# A helical minibinder on a Spirochaetales acyl-ACP thioesterase

The binder covered a patch of strands and loops on a Spirochaetales acyl-ACP thioesterase, where exposed hydrophobic side chains lay among arginines and lysines. The 69-residue starting design met this surface with its second and third helices and the loop between them. All structures and outcomes here were computed, and none was tested by experiment.

Target: MICFKQWHEDTFFYRETKLNFCQCDELHQLNLSELLLVTADSAIEDYHQRGFTYEYLNDHGVAILVSRVSFKIHSMPKSNDIITIKTWEEAPVGLQLARRYEITGVSGQSLVSGYSTWLVVNPELRRIMKPSQFTLRDEPTLKTEFCGLDCTKIAVPEDMQLLDERTIRYTDIDANGHMNNARYGAYIIDCLPAEYQQKTLTDFRINYSHEARKGDTLRLFGKAEESAHKLIVVGKTDGGTCFESELYFA

Starting binder: MTIEEKITKSIEDILDELDDGEGDKDEVVKDASSRLMELSLQYLNYMEDDEEVLKLLEELIDKLEEIAQ

Here is the predicted structure of the unmutated complex.
């Protein structure tokens, strides 16, 4: 992400950027895929600025994989907005590292509040690690209240409708050789019924699982609970479930 | 058996297999590590509020770390 400036204050990492029209949809709002991308990129850059590059972590037997994301969208950022993305780590939860996000506008107003969880793995052994075994940095102890949906398991109904099928193609694969998880945000929005694409998204959460690979067919299943203004979207390949997501609309 | 019971039994079975100490050490650790990764994801998907199963997963993680040294 190109930004005007970025800096740390204690354990908090900040980035100031301007949103371009190509990051936004036809309603001039930031794409969900871009919201996923800029928050994940900011988490990675926080680590890079502290010396925890992919190479450094791998040399020390560590990889850190995003597992879950939750957004409370107070007001979706729009094209040409200047925003500040604030992110920091919090105390781990069970087997997962925890991270918070706050996106604010130029007046300091909160636009998006975010929360994500990450798994620590030994990439050579292909084995999960406990958060307490990630000792390259001091374990965070901060705990703050998050105003969005908890990053917990998502209840998936059994009678979902197949909404779409998408082939994973060249540009879906990132520099790690895997499906860029932020791309699922685009597939989710694209498979929604047209009336939902015009509604205001207020809450979103996604749990990632099996990795999709280039050439896979991703099947998108959905079910609406209209009385709750809620939609569940699940993406599956022949290899298994790639993500489960939950969307709420105003 | 429910998916939750299958997950719990699978963890217990791996712990038992590691205690038996049969077979090639490197292959036993490699197989158990792969199964642990998948079971941890299943735990998160189906049982993440179950503290007893979390303790079993942590025990398996610790045991594998000990054996691999």
């Amino acid at each position: 992400m190109i930004c005007f400036k970025q800096w740390h204050e204690d354990t908090f990492f900040y980035r100031e950027t301007k949103l371009n029209f190509c990051q936004c949809d036809e309603l001039h709002q930031l794409n969900l895929s871009e919201l996923l991308l800029v928050t994940a990129d900011s988490a990675i850059e926080d680590y890079h600025q502290r010396g925890f590059t992919y190479e450094y972590l791998n040399d020390h037997g560590v990889a850190i994989l995003v597992s879950r994301v939750s957004f409370k969208i107070h007001s979706m950022p729009k094209s040409n907005d200047i925003i500040t993305i604030k992110t920091w780590e919090e105390a781990p939860v069970g087997l997962q590292l925890a991270r918070r996000y706050e996106i604010t506008g130029v007046s300091g107003q909160s636009l998006v509040s975010g929360y994500s969880t990450w798994l620590v793995v030994n990439p050579e052994l292909r084995r999960i690690m406990k958060p307490s075994q990630f000792t390259l940095r001091d374990e965070p102890t901060l705990k703050t209240e998050f105003c969005g949906l908890d990053c917990t398991k998502i209840a998936v109904p059994e009678d979902m409708q197949l909404l779409d099928e998408r082939t994973i193609r060249y540009t879906d694969i990132d520099a790690n050789g895997h499906m860029n998880n932020a791309r699922y945000g685009a597939y989710i929005i694209d498979c929604l019924p047209a009336e939902y694409q015009q509604k205001t998204l207020t809450d979103f959460r996604i749990n990632y699982s099996h990795e999709a690979r280039k050439g896979d067919t991703l099947r998108l299943f959905g079910k609406a609970e209209e009385s709750a203004h809620k939609l569940i979207v699940v993406g599956k390949t022949d290899g298994g479930t790639c993500f489960e997501s939950e969307l709420y609309f105003a | 058996m429910t998916i939750e019971e299958k997950i719990t039994k699978s963890i217990e079975d791996i712990l038992d297999e590691l205690d038996d100490g049969e077979g090639d050490k490197d292959e036993v650790v490699k197989d158990a590590s792969s199964r642990l990764m998948e079971l941890s994801l299943q735990y998160l998907n189906y049982m993440e509020d179950d503290e007893e199963v979390l303790k079993l997963l942590e025990e398996l993680i610790d045991k594998l770390e000990e054996i691999a040294q």

Each mutant was made from the incumbent, the best design up to that point, and compared with it.

## Helix 3 and the target's Arg127–Lys130 stretch

With D62A, predicted affinity was much lower. The binder's Asp62 had formed a salt bridge with the target's Lys130, which alanine cannot do, and the mutant could not be placed on the target with confidence. That charge pair probably helped anchor helix 3.

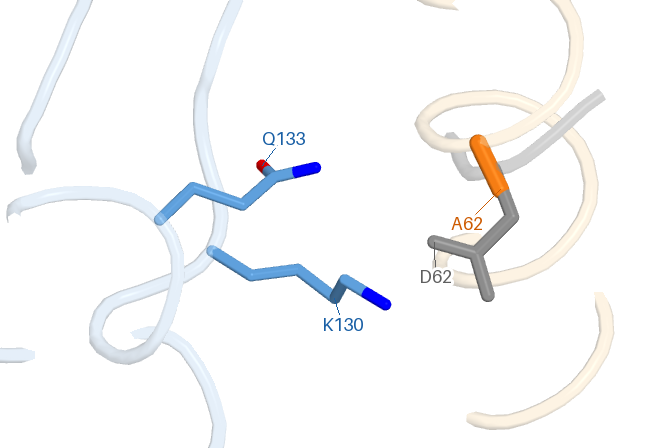
D62A near the target's Lys130 and Gln133, with the old side chain in gray, the new one in orange and target residues in blue. Throughout, dashed lines are the polar contacts of just the one model drawn; a bond that most other predictions lack is treated as absent in the text.

L64I gave higher predicted affinity and became the incumbent. Leucine and isoleucine both packed against the target's Arg127, so the contacts did not explain the gain. The β-branched shape may simply have fitted better along the arginine's aliphatic stem.

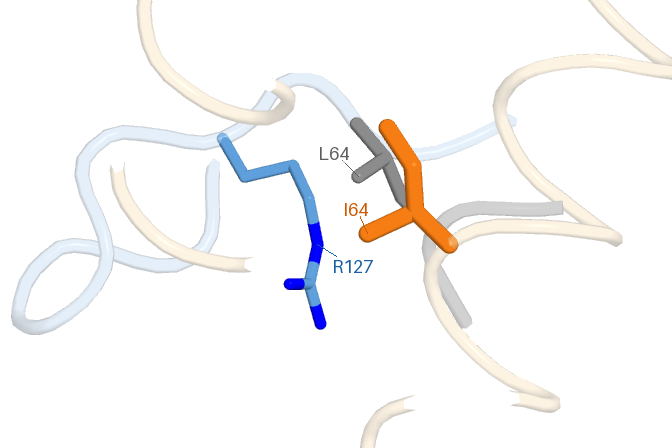
L64I beside the target's Arg127.

Predicted affinity was far lower for I61D. The binder's Ile61 had rested on the target's Ile128 and Lys130, and with aspartate no reliable pose emerged. Despite the nearby lysine, this site seemed to need nonpolar bulk, and a carboxylate would be costly to bury there.

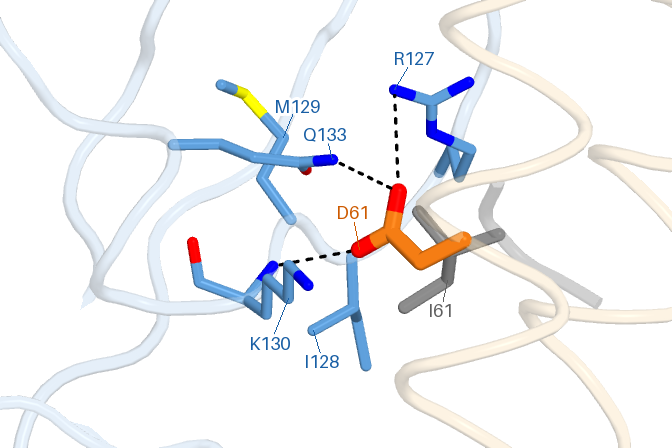
I61D with the target's Arg127, Ile128, Met129, Lys130 and Gln133.

## Helix 2 across the target's strands

L36P also left predicted affinity much lower. The binder's Leu36 had packed on the target's Ile128, whereas the proline mutant had no convincing docked position. Proline lacks the amide hydrogen a helix needs, so it probably distorted helix 2 as well as removing a hydrophobic contact.

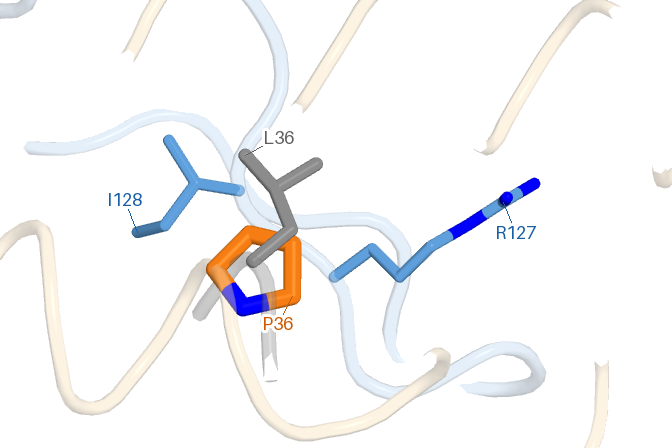
L36P near the target's Arg127 and Ile128.

For S40T, predicted affinity was higher, and the mutation was carried forward. Threonine lay against the target's Ile128 as serine had, and its extra methyl group plausibly made a snugger fit. Elsewhere, the binder's Met37 reached the target's Arg126 and its Glu38 gained a hydrogen bond to the target's His210, while its Ser33 lost one to the target's Arg127.

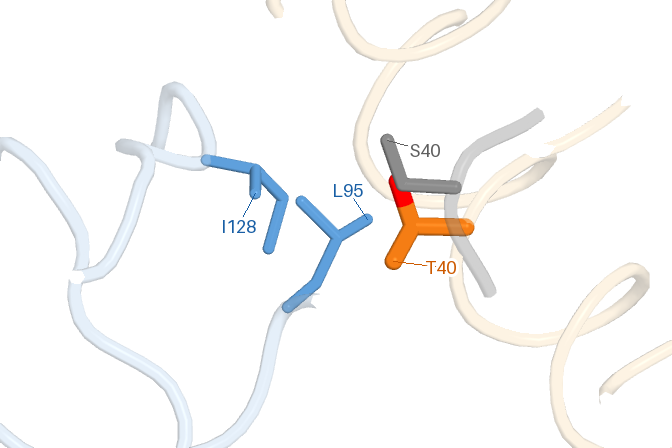
S40T with the target's Leu95 and Ile128.

L44I, a modest change chemically, gave much lower predicted affinity. The binder's Leu44 had packed on the target's Gln96 and Leu119 and made a backbone hydrogen bond to Arg68. Isoleucine kept two of these but lost Gln96. The binder's hydrogen bonds from Glu38 to His210 and from the Tyr46 backbone to Lys153 also went, suggesting that branching near the backbone shifted the helix.

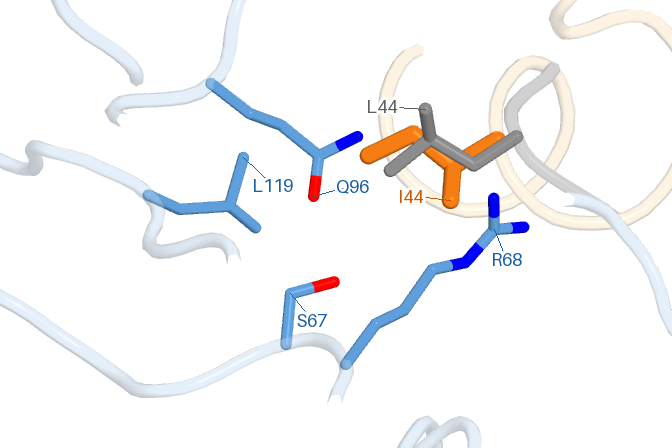
L44I among the target's Ser67, Arg68, Gln96 and Leu119.

Predicted affinity was lower with E38S. The binder's Glu38 had hydrogen-bonded to the target's His210, but serine made no lasting contact with the target, presumably because it was too short.

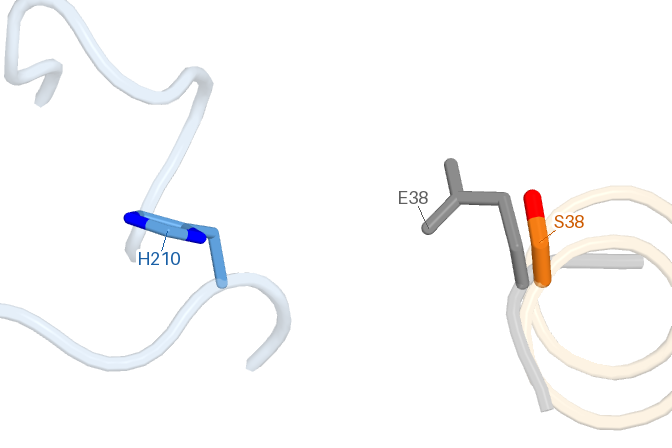
E38S near the target's His210.

E38D likewise had lower predicted affinity. Aspartate kept the charge yet also failed to hold the target's His210, and new packing of the binder's Met37 on the target's Arg127 did not compensate. Taken together, the two mutants suggested that glutamate's reach mattered and that charge alone was not enough.

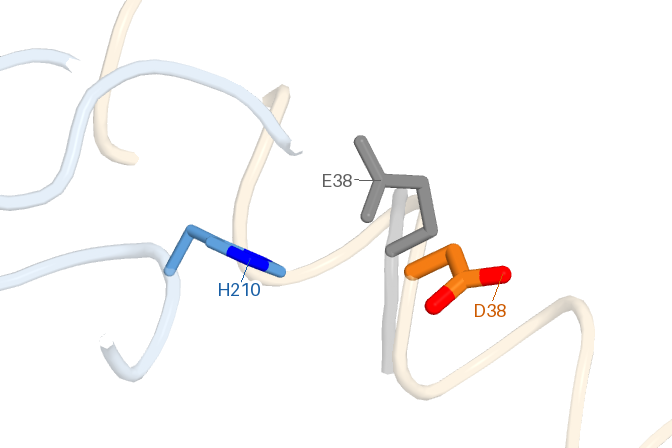
E38D near the target's His210.

## The connecting loop and the face of helix 2

M47A, in the binder's loop, gave higher predicted affinity and took over as incumbent. Methionine had made no steady contact, and alanine only grazed the target's Lys153, so the benefit was probably indirect, perhaps from the loop settling differently. The binder's Leu41 now packed on the target's His210, and its Glu65 traded a hydrogen bond to the target's Gln133 for a salt bridge with Arg127.

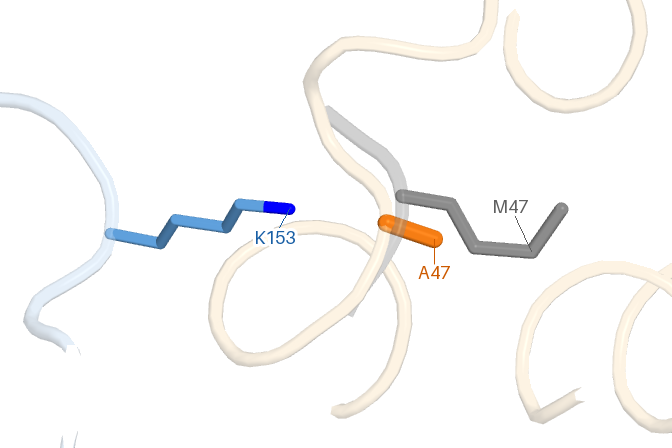
M47A beside the target's Lys153.

With L44S, predicted affinity was far lower. In this incumbent the binder's Leu44 packed against the target's Arg68, Gln96 and Leu119, and the serine mutant yielded no trustworthy pose. A small polar side chain would have left that space largely unfilled.

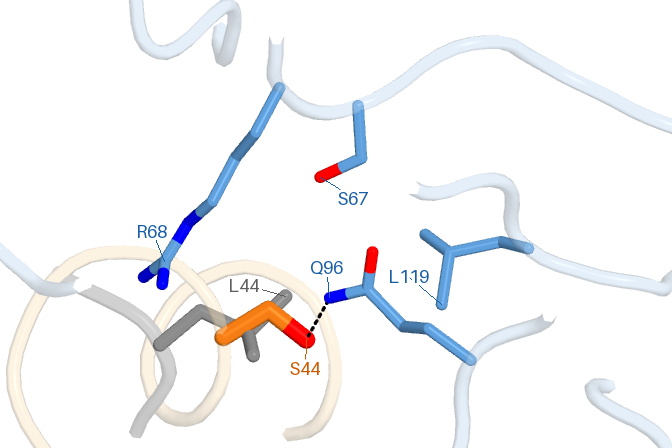
L44S among the target's Ser67, Arg68, Gln96 and Leu119.

The double mutant V29Q and Y46Q had lower predicted affinity. The binder's Val29 had only brushed the target's Leu125 and Arg127, while glutamine packed on Leu125. Binder position 46 kept its backbone hydrogen bond to the target's Lys153, but the binder's Leu41 came away from the target's Ser209 and His210. The loss could not be assigned to either mutation alone.

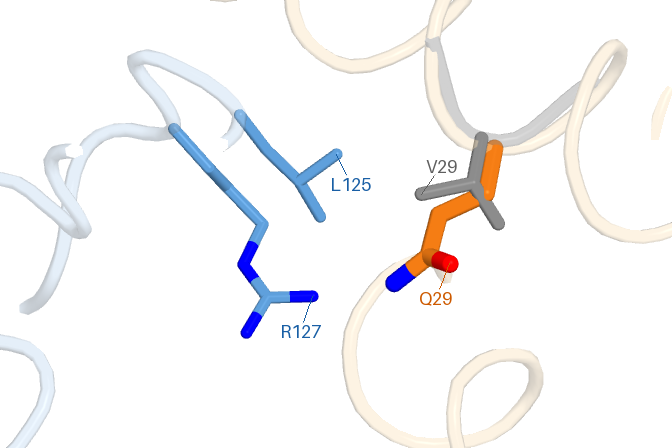
V29Q, from the double mutant with Y46Q, near the target's Leu125 and Arg127.

E48D left predicted affinity essentially unchanged, and the incumbent stayed. Like glutamate, aspartate in the binder's loop formed a salt bridge with the target's Arg68, packed on Thr152 and Lys153, and hydrogen-bonded to the Lys153 backbone. Either acid evidently reached these partners. New contacts from the binder's Ser33 to the target's Arg127 and from its Leu54 to the target's Gly94 brought no clear benefit.

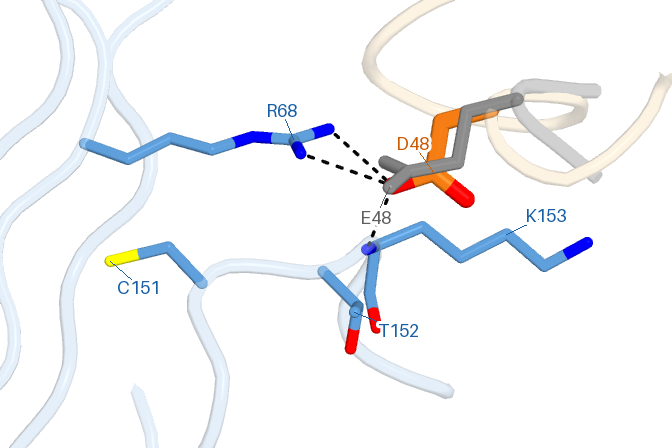
E48D with the target's Arg68, Cys151, Thr152 and Lys153.

Combining S33W and M37Y produced much lower predicted affinity. The new rings kept the old partners: the target's Arg127 for binder position 33, and Arg126 and Ile128 for position 37. Along the same helix, however, the binder's Leu36, Glu38 and Leu41 lost the target's Ile128, His210 and Ser209, respectively. Although helix 3 gained contacts, the added bulk may have propped helix 2 away from the surface. Neither mutation was tried separately.

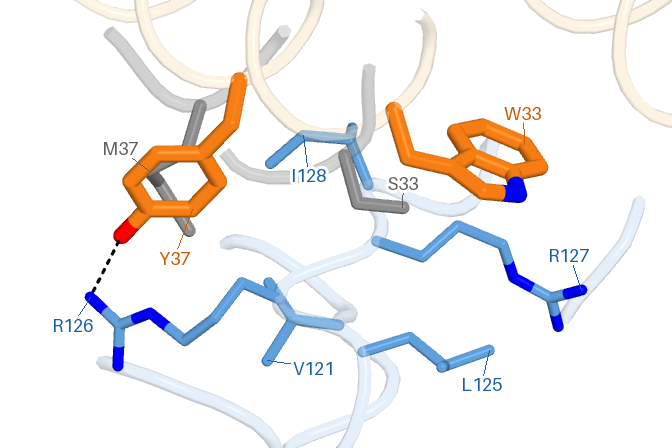
S33W and M37Y with the target's Val121, Leu125, Arg126, Arg127 and Ile128.

Predicted affinity was much lower for L44W too. Tryptophan kept the backbone hydrogen bond to the target's Arg68 and still touched Gln96 and Leu119, but no longer packed on Arg68. The binder's Leu36, Glu38 and Leu41 again lost the same contacts. With smaller, differently branched and larger replacements all faring poorly, this site appeared to be closely matched to leucine.

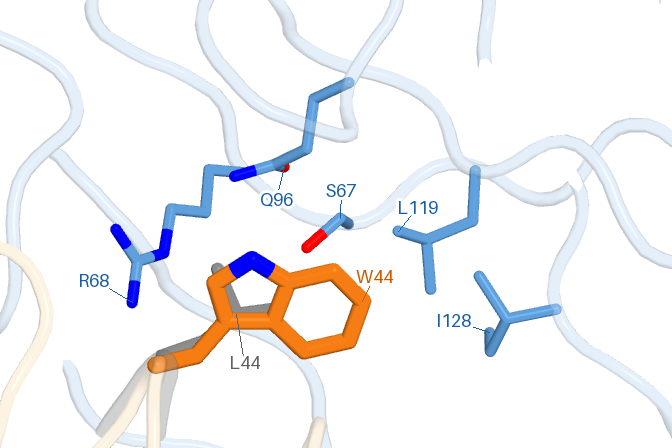
L44W among the target's Ser67, Arg68, Gln96, Leu119 and Ile128.

N45R together with E48D gave higher predicted affinity, and both entered the incumbent. The binder's Asn45 had hydrogen-bonded to the target's Ser209. Arginine instead packed on and hydrogen-bonded to Thr241 and formed a salt bridge with Glu244. The binder's Asp48 kept the glutamate's contacts, and its Leu54 again met the target's Gly94. Since E48D alone had been neutral in the same background, the gain most likely came from the arginine's length and charge.

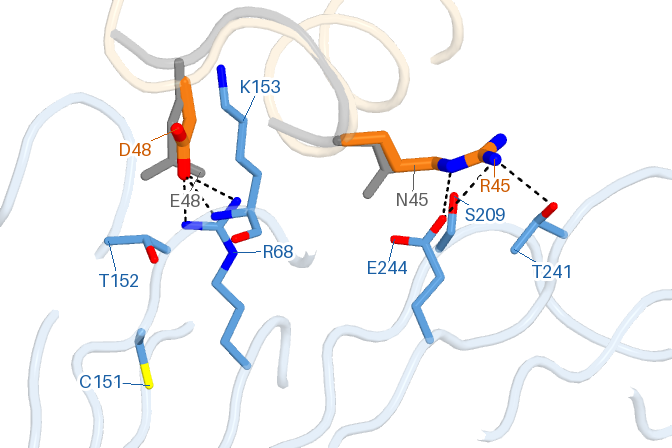
N45R and E48D with the target's Arg68, Thr152, Lys153, Ser209, Thr241 and Glu244.

## Around the target's Arg127 and Ile128

For I64D, predicted affinity was far lower. Aspartate replaced isoleucine's packing on the target's Arg127 with a salt bridge to the same residue. Helix 2 contacts rearranged too, with the target's Val121 and Arg68 gaining packing while Leu125, Arg126 and Ser209 lost it. The charge pair apparently could not make up for the missing nonpolar cover on the arginine.

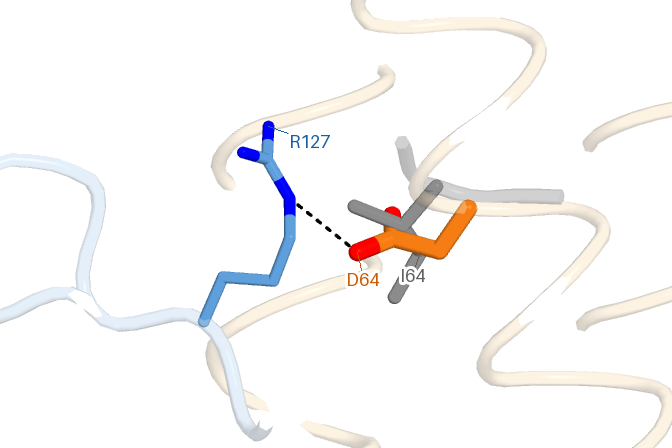
I64D beside the target's Arg127.

T40D gave much lower predicted affinity. The binder's Thr40 had sat against the target's Ile128, and with aspartate no dependable complex was modelled. Serine and threonine had both been accommodated, so the likely problem was a charge pressed into hydrophobic surroundings.

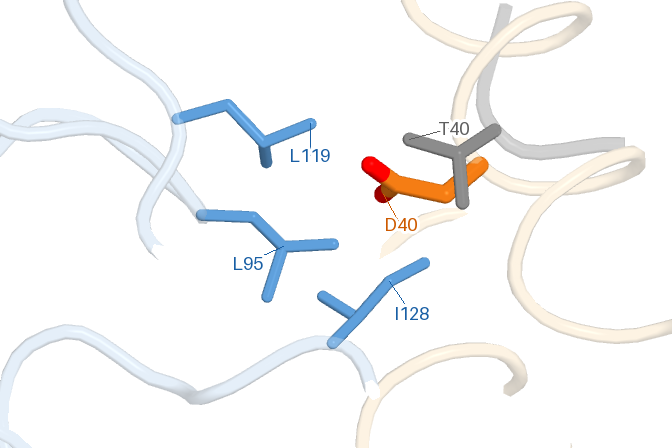
T40D with the target's Leu95, Leu119 and Ile128.

## What this surface asks of a binder

The best design carried S40T, N45R, M47A, E48D and L64I. Its predicted affinity was much higher than that of the starting design, and its interface was modelled with confidence.

Final binder: MTIEEKITKSIEDILDELDDGEGDKDEVVKDASSRLMELTLQYLRYADDDEEVLKLLEELIDKIEEIAQ

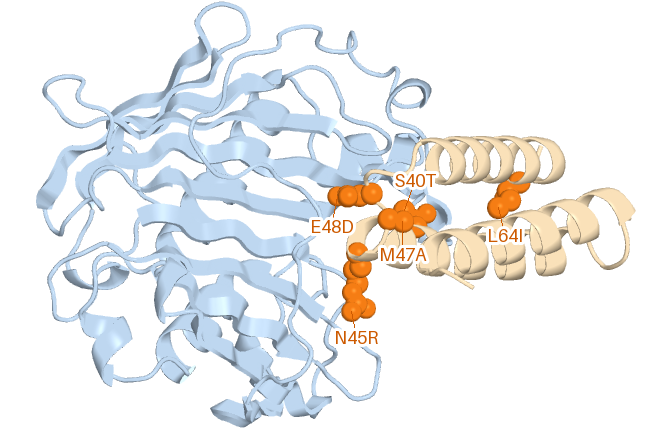
The final complex, with the target in pale blue, the binder in pale orange and side chains that differ from the start as orange spheres.

The predictions favored a closely fitted, largely nonpolar center. The binder's Leu36, Met37, Thr40 and Ile61 gathered around the target's Ile128, its Ile64 covered Arg127, and its Leu44 sat against Gln96 and Leu119. Threonine was preferred to serine at binder position 40, isoleucine to leucine at 64, and leucine to every alternative tried at 44.

Around that center, the predictions favored charged side chains able to reach specific target partners: Asp62 for Lys130, Glu38 for His210, either acid at 48 for Arg68, and Arg45 for Thr241 and Glu244. Alanine was preferred to methionine at binder loop position 47.

The changes to avoid, by the same predictions, were aspartate at binder positions 40, 61 or 64, proline at 36, shortening Glu38, removing the acid at 62, paired aromatics at 33 and 37, and paired glutamines at 29 and 46. Even beside the target's arginines and lysines, the predictions favored keeping nonpolar packing over trading it for an opposite charge.